# An antibody Fv against a mannose-specific lectin-like protein

The binder covered a patch of strands and adjoining loops on a mannose-specific lectin-like protein from Percomorphaceae. One side, under the heavy chain, was rich in aspartates. The other, under the light chain, offered aromatic rings and long lysine side chains.

Target, possibly one domain of the protein: MSRNFLSKNDELRRGDYLVSNNKQYKAIFQDDGNFVIYGWKPLWASDTYGSDAVRLCMQADCNLVMYNNCNTPRWSTNSYGPLANMCRLQLTNDGKLVVNKECEEIWSPEKSKGMK

Starting Fv: VH: EVQLVESGGNLVQPGGSLRLSCEVSGFTISSYYMSWVRQAPGQGLEWLSIIRNSGRTYYAESVKDRFTISRPDSKNTLYLQMNSLRAEDTGTYFCARGGNPELGGMDVWGQGTTVTVSS VL: DIQMTQSPSSLSASVGDRVTITCQASQDIMIFLNWYQQKPGKAPKLLIYGASNLQTGVSSKFSGSGSGTHFTLTISSLQPEDIATYYCQQTFDDIYSFGGGTKVEIK

Predicted starting complex, target first:
């Protein structure tokens, strides 16, 4: 899947990725449990290397959460709130991840690294 | 010791079928991406198919709809089912481990098994 | 599909020469490029992954550089044991592809 976004109630599994529309950036949920943005080099990571997380979920409360096989959370953007009609994780053409609730950016790596 | 051993290569007529096996030791096959790569005599390497640790599969356009990669986890063995074989499928078939970004390239290869498609 | 073009298709060089092989991608593949060595009658061997990372157990005479669409493999001092065909491979897309190979010979 070469898309630049992850919709509400959708997930990335290990090995899945997003690609920016200009095709200059790729965000991979890696087999080592890390979530990493690549461009000319690795540009950002969730720093979850070695975790047992197997799913990265864009939730309806607009929290982006990594879960293991037992549905135990291992990392999140901590961007939760009331259920929304529209939550999206997007990889921009500038190589940034953003979580948008409706039309408002509520999380990006500049705001926080996320939390375990 | 990590090892991959291919088998099942044979002489087969055009339109025939063949199933290749890659027996794996020293690691759990479902923990890695696994690929099939072929090489026609005197030619370069051609990537054919991959199965990711998630179970997702992808195929080169040249073999899509004719070849099927699989790994029944209980056997620790990778398979390639090849149908509707053609002369251009003649070559040495390698199985290989790896090729995902954080683990690097395809770091372990078998020695290959030879398939000849000839009337 | 992403096409990988290697050049030259073959080369001859003297023992001790610095050898450079190039690989061009038909689109931006970032750093998702690997280099392999294949000696006659043998399986390929991974040399470089992620454009520039030396695989464990591989001689430091091999080095890789580049990103985007243009990549190089360098052999700092060619020796008889380096007679082989060298392949680049992209792993950017779901469907991988190899370059056509560069055959390296002595003389």
């Amino acid at each position: 899947m070469s898309r630049n976004f992850l919709s509400k109630n959708d997930e990335l599994r290990r090995g899945d990725y997003l690609v920016s529309n200009n095709k200059q950036y790729k965000a991979i949920f890696q087999d080592d449990g890390n979530f990493v943005i690549y461009g000319w080099k690795p540009l950002w990571a969730s720093d979850t290397y070695g975790s047992d997380a197997v799913r990265l979920c864009m939730q309806a409360d607009c929290n982006l959460v990594m879960y293991n096989n037992c549905n135990t959370p291992r990392w999140s953007t901590n961007s939760y709130g009331p259920l929304a009609n529209m939550c999206r994780l997007q990889l921009t053409n500038d190589g940034k991840l953003v979580v948008n609730k409706e039309c408002e950016e509520i999380w990006s790596p500049e705001k926080s690294k996320g939390m375990k | 010791e990590v090892q991959l051993v291919e088998s099942g290569g044979n002489l087969v007529q055009p339109g025939g079928s063949l199933r290749l096996s890659c027996e794996v030791s020293g690691f759990t096959i479902s923990s890695y991406y696994m690929s099939w790569v072929r090489q026609a005599p005197g030619q370069g390497l051609e990537w054919l198919s991959i199965i990711r640790n998630s179970g997702r599969t992808y195929y080169a356009e040249s073999v899509k709809d004719r070849f099927t990669i699989s790994r029944p986890d209980s056997k620790n063995t990778l398979y390639l089912q090849m149908n509707s074989l053609r002369a251009e499928d003649t070559g040495t078939y390698f199985c290989a481990r790896g090729g995902n970004p954080e683990l690097g390239g395809m770091d372990v290869w078998g020695q290959g098994t030879t398939v000849t498609v000839s009337s | 599909d992403i096409q990988m073009t290697q050049s030259p298709s073959s080369l001859s060089a003297s023992v001790g020469d610095r050898v450079t092989i190039t690989c061009q991608a038909s689109q931006d593949i970032m750093i998702f490029l690997n280099w392999y060595q294949q000696k006659p009658g043998k399986a390929p061997k991974l040399l470089i992954y992620g454009a520039s990372n030396l695989q464990t157990g591989v001689s430091s005479k091999f080095s890789g550089s580049g990103s985007g669409t243009h990549f190089t493999l360098t052999i700092s001092s060619l020796q008889p044991e380096d007679i082989a065909t060298y392949y680049c491979q992209q792993t950017f897309d779901d469907i991988y592809s190899f370059g056509g190979g560069t055959k390296v010979e002595i003389k």

Binding was assessed by computing structures of the complex and evaluating their interfaces, so neither structures nor outcomes were measured. Numbering is sequential along each chain rather than by an antibody scheme. Binder residues are marked heavy or light, and unmarked residues are the target's. Each candidate was made from and compared with the reference, the best design so far, initially the starting Fv.

## Light I31Y + D94A

Light I31Y + D94A was predicted to be very harmful. Light Ile31 in CDR-L1 had rested against Tyr38 and Trp40, while light Asp94 in CDR-L3 had packed and hydrogen-bonded with Tyr17. Tyrosine adds bulk and alanine removes the hydrogen-bonding side chain, but the candidate could not be placed reliably, and neither change could be singled out.

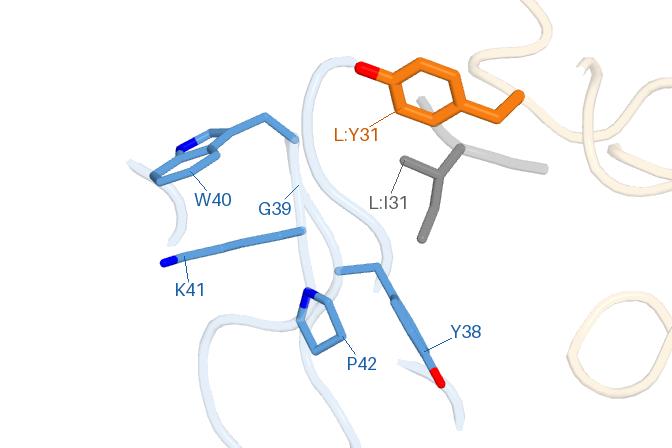
Light I31Y is shown near Tyr38, Trp40 and Lys41, with the old side chain gray, the new one orange and target residues blue. The close-ups each come from a single predicted structure, whose polar contacts are dashed; the discussion ignores those that don't recur across predictions.

## Heavy N53Y + light M30E

A large predicted loss followed heavy N53Y + light M30E. Heavy Asn53 in CDR-H2 had hydrogen-bonded to Asp31, and light Met30 had lain across Gln24, Tyr25, Lys26, Tyr38 and Gly39. No dependable pose emerged. Burying a carboxylate in the methionine's place may have been costly, though the larger heavy-chain residue could also have contributed.

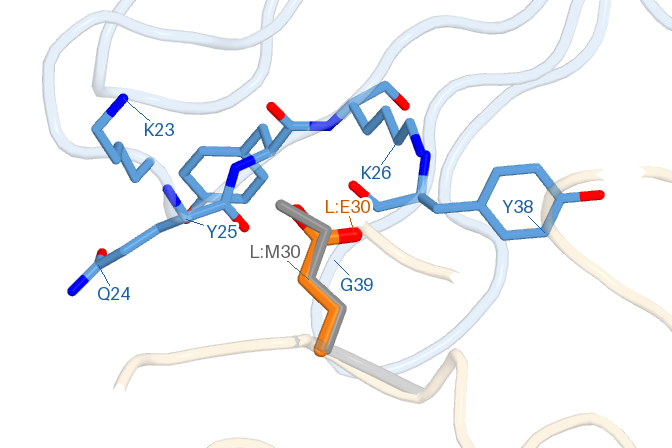
Light M30E, laid onto the earlier design's pose, is shown with Gln24, Tyr25, Lys26 and Tyr38.

## Light I31V + F32M

Light I31V + F32M also gave a large predicted loss, with an uncertain binding position. Light Phe32 had fitted against Lys26, Ile28 and Tyr38, beside the contacts of light Ile31 with Tyr38 and Trp40. Both replacements were hydrophobic, suggesting that this surface required a particular size or shape as well.

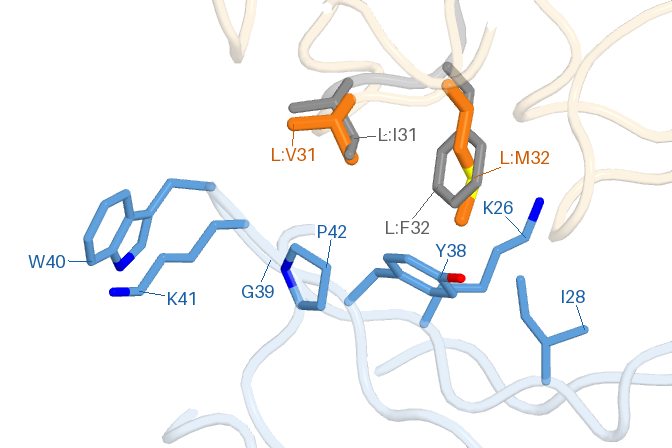
Light I31V + F32M is shown among Lys26, Ile28, Tyr38 and Trp40.

## Light F32A + F92L

The combination light F32A + F92L was predicted to be severely harmful. It removed the ring of light Phe32 from Lys26, Ile28 and Tyr38, and that of light Phe92, which had packed on Lys26 and hydrogen-bonded to it through its backbone. Flat rings suit a lysine's hydrocarbon stem, and losing both may explain why no trustworthy pose was found.

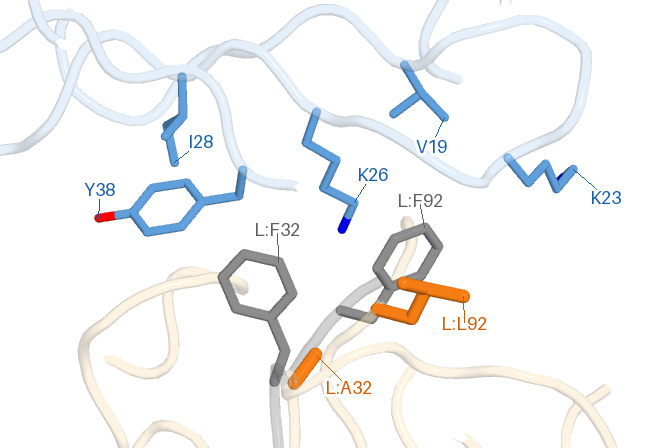
Light F32A + F92L is shown with Val19, Lys26, Ile28 and Tyr38.

## Light D94P

On its own, light D94P was predicted to be harmful. Proline could not reproduce the side-chain hydrogen bond of light Asp94 to Tyr17, and it also restricts the backbone. Either effect might have mattered, but the pose was too uncertain to tell.

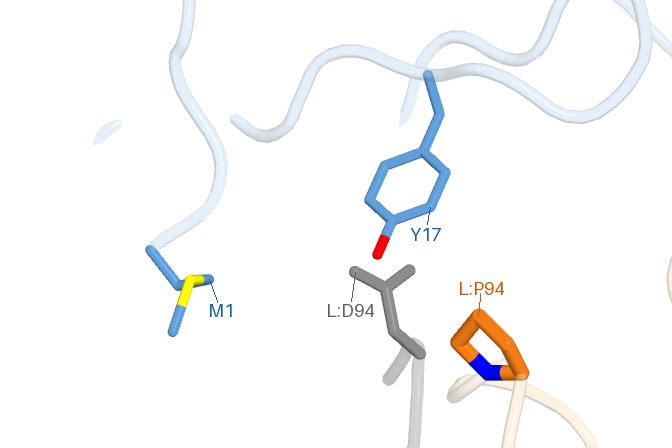
Light D94P is shown beside Met1 and Tyr17.

## Heavy E102G + light D93E

Heavy E102G + light D93E produced a large predicted gain and became the reference. Heavy Glu102 in CDR-H3 had packed on Gln30 and Asp32 and hydrogen-bonded to the Asp31 backbone, but held its negative charge near both aspartates. Glycine only grazed Ile28, Gln30 and Tyr38.

Heavy Arg52 traded its hydrogen bond to the Gly15 backbone for a salt bridge with Asp31. Heavy Asn53 settled against Asp31 and heavy Pro101 against Asp32, while light Met30 left Gly39. Light residue 93 stayed peripheral, brushing Tyr17 and now Lys26. Relief of charge repulsion seemed the likeliest explanation, although the changes were not separated.

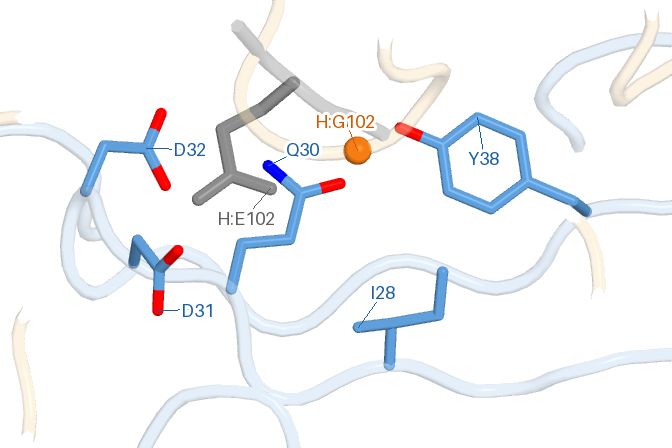
Heavy E102G is shown with Gln30, Asp31, Asp32 and Tyr38.

## Heavy R52L + light D94K

Heavy R52L + light D94K was a predicted loss. Leucine kept no stable target contact, giving up the arginine's salt bridge to Asp31 and packing on Gly15. Light Lys94 merely skimmed Gly15, whereas the aspartate had packed on Tyr17. Heavy Tyr33 gained packing on Asp31, apparently too little to compensate.

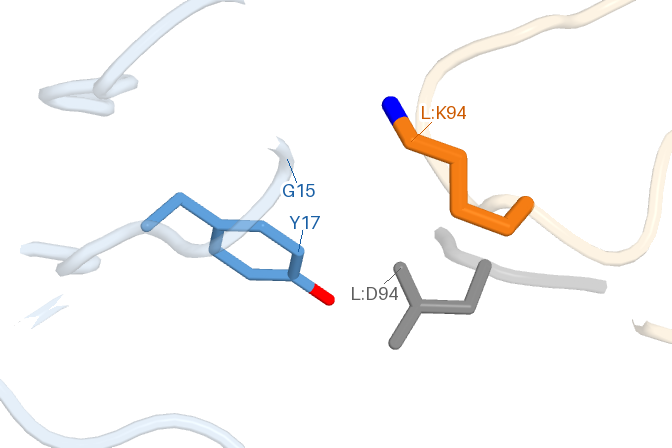
Light D94K is shown near Gly15 and Tyr17.

## Heavy Y33R

Heavy Y33R was predicted to be harmless but brought no clear gain, so the reference stayed. The CDR-H1 tyrosine had hardly reached Asp31, whereas arginine formed a salt bridge with it. Other contacts appeared, including heavy Pro101 on Asp31, but light Phe92 lost Val19. With heavy Arg52 already paired to Asp31, another positive charge may have had little to add.

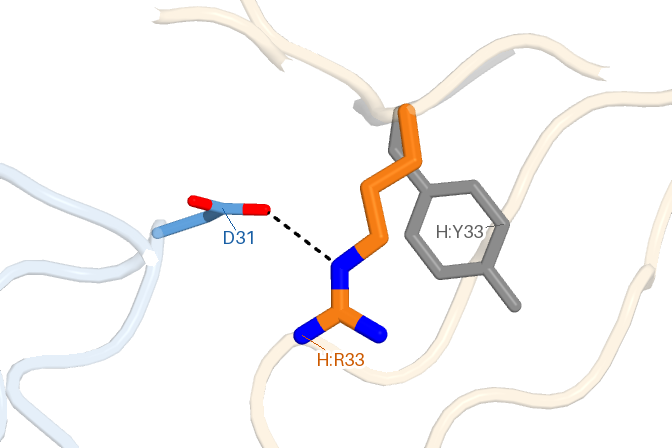
Heavy Y33R is shown next to Asp31.

## Heavy L103V + light T91E

For heavy L103V + light T91E, the predicted loss was large. Heavy residue 103 still packed on Tyr38, and light residue 91 remained at the fringe of Lys26, so the direct contacts explained little. Elsewhere, heavy Asn100 gained contact with Asp31, but the heavy Arg52 salt bridge disappeared, along with the packing of heavy Asn53 and heavy Pro101. Disturbance of that arrangement was a plausible cause.

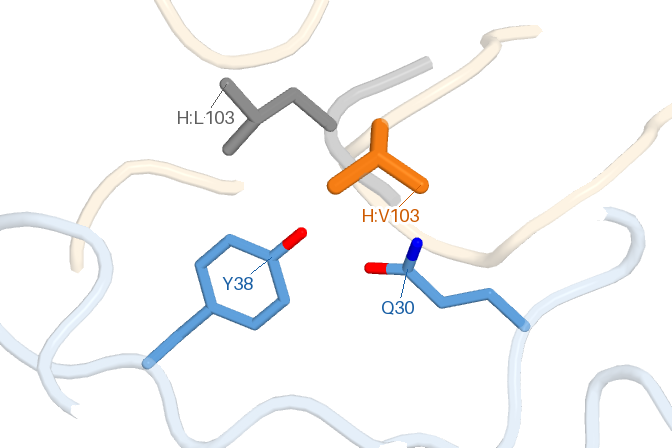
Heavy L103V is shown with Gln30 and Tyr38.

## Heavy Y33N + G102S

Heavy Y33N + G102S was predicted to be harmful. Both new side chains made closer contact than their predecessors: heavy Asn33 hydrogen-bonded to Asp31, and heavy Ser102 packed on Gln30. However, heavy Asn53 no longer packed on Asp31. Even a small side chain at heavy 102 may have hindered the fit, though this pair could not establish that.

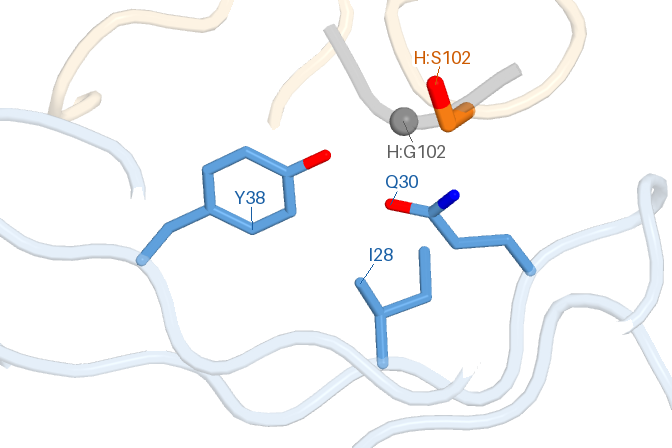
Heavy G102S is shown near Ile28, Gln30 and Tyr38.

## Light I31V

Light I31V alone caused a large predicted loss. In the reference, the isoleucine packed on Trp40 and Lys41, while valine, one carbon smaller, only brushed Tyr38, Gly39 and Trp40. The pose shifted, and heavy Arg52 lost its salt bridge as heavy Asn53 and heavy Pro101 lost their packing on the aspartates. Light Ile31 thus appeared to help position the whole Fv.

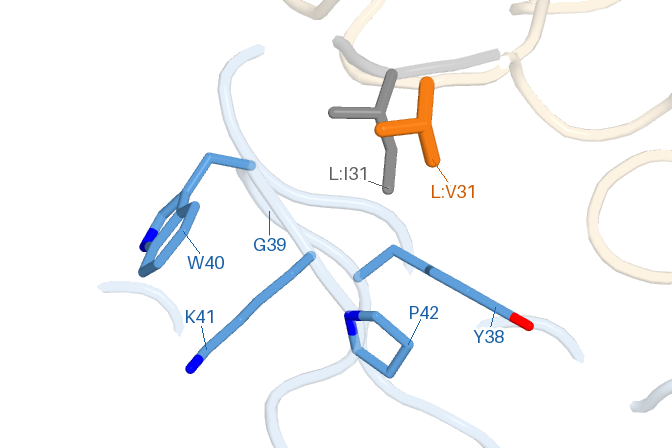
Light I31V is shown with Tyr38, Gly39, Trp40 and Lys41.

## Heavy N53I

Heavy N53I was predicted to be helpful and was carried forward. Isoleucine gave up the asparagine's hydrogen bond to the Asp31 backbone but still packed on that residue. Heavy Ser54 now met Arg13, light Met30 regained Gly39, and light Asp94 recovered its hydrogen bond to Tyr17. A compact branched side chain may have seated the Fv better, making the lost bond dispensable.

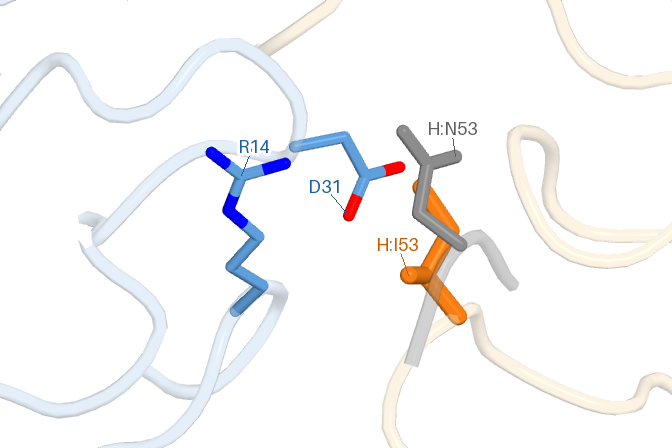
Heavy N53I is shown beside Arg14 and Asp31.

## Heavy Y33A + light D28E

A predicted gain made heavy Y33A + light D28E the new reference. Before and after, heavy residue 33 made only glancing contact with Asp31, as did light residue 28 in CDR-L1 with Lys23 and Gln24. The contacts did not explain the improvement, and neither change could be credited alone.

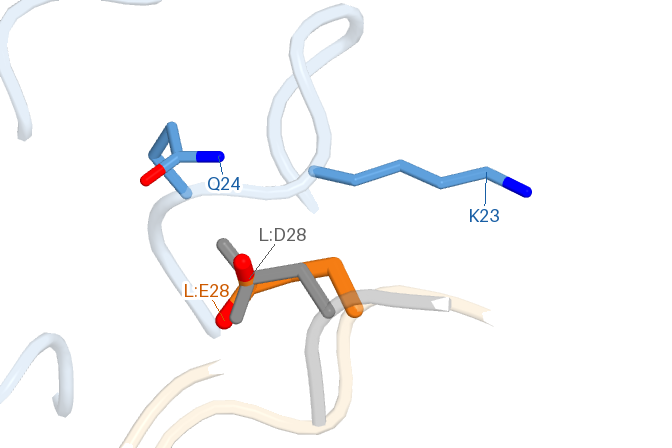
Light D28E is shown near Lys23 and Gln24.

## Light E93Q

Light E93Q was predicted to be harmless, with no clear benefit, and was not kept. Glutamate had lightly touched Tyr17 and Lys26, and glutamine brushed only Tyr17. The negative charge therefore seemed unimportant here, consistent with heavy E102G having driven the earlier gain.

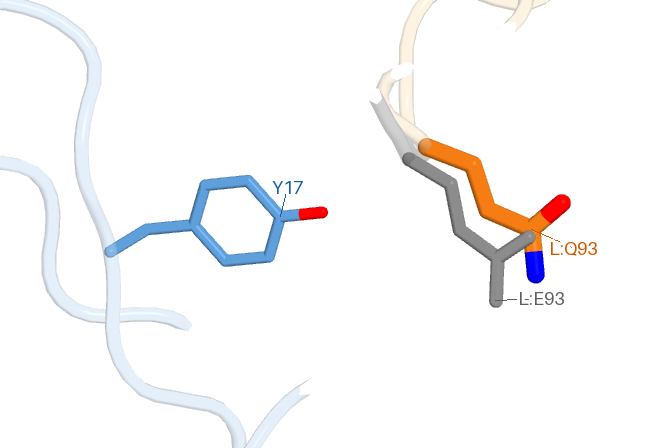
Light E93Q is shown beside Tyr17.

## Heavy G102E + light M30I

Heavy G102E + light M30I was predicted to be strongly harmful. Unlike glycine, the restored glutamate packed on Gln30, but it again brought negative charge near Asp31. Light Ile30 kept the methionine's contacts and added Lys23, yet neighboring light Ile31 lost its packing on Tyr38 and Lys41. Renewed repulsion, a disturbed CDR-L1 or both could have been responsible.

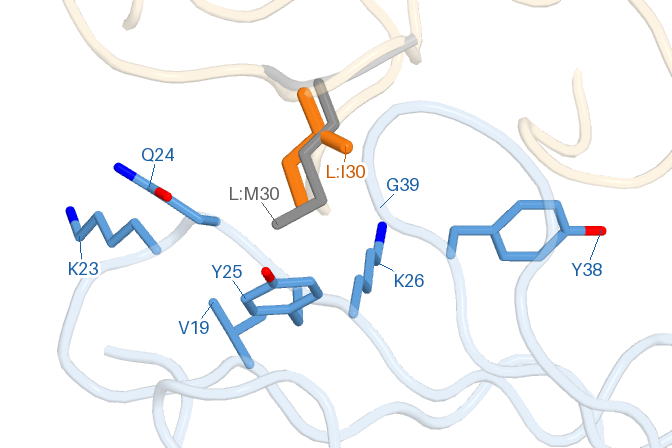
Light M30I is shown with Lys23, Gln24, Tyr25, Lys26 and Gly39.

## The resulting design and what the target favored

The best design carried heavy Y33A + N53I + E102G and light D28E + D93E. Its interface was modelled with confidence, and its predicted gain over the start was large.

Final Fv: VH: EVQLVESGGNLVQPGGSLRLSCEVSGFTISSYAMSWVRQAPGQGLEWLSIIRISGRTYYAESVKDRFTISRPDSKNTLYLQMNSLRAEDTGTYFCARGGNPGLGGMDVWGQGTTVTVSS VL: DIQMTQSPSSLSASVGDRVTITCQASQEIMIFLNWYQQKPGKAPKLLIYGASNLQTGVSSKFSGSGSGTHFTLTISSLQPEDIATYYCQQTFEDIYSFGGGTKVEIK

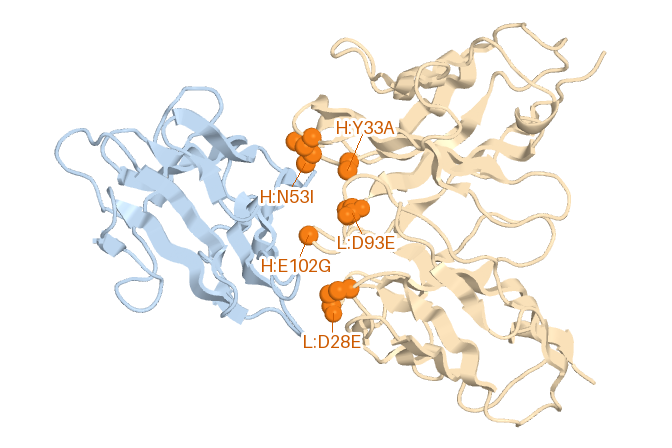
The whole final complex is shown with the target pale blue, the binder pale orange and side chains that differ from the start as orange spheres.

On the light chain, the predictions favored closely fitted hydrophobic side chains: light Met30 across Gln24 to Lys26, light Ile31 against Tyr38, Trp40 and Lys41, and the rings of light Phe32 and light Phe92 against Lys26. They also favored light Asp94, packed and hydrogen-bonded to Tyr17. The evidence was most direct for light Ile31 and light Asp94, since the others were changed only in pairs.

On the heavy chain, the favored arrangement had salt bridges from heavy Arg52 to Asp31 and from heavy Arg56 to Asp16, although the latter arginine was never varied and also lay near the like-charged Arg13. Heavy Ile53 packed on Asp31, heavy Pro101 on Asp32 and heavy Leu103 on Tyr38, with glycine preferred at heavy 102.

The predictions argued against an acidic side chain at heavy 102, a smaller one at light 31 and proline at light 94. Neither an extra salt bridge from heavy 33 nor the charge at light 93 brought a clear predicted benefit.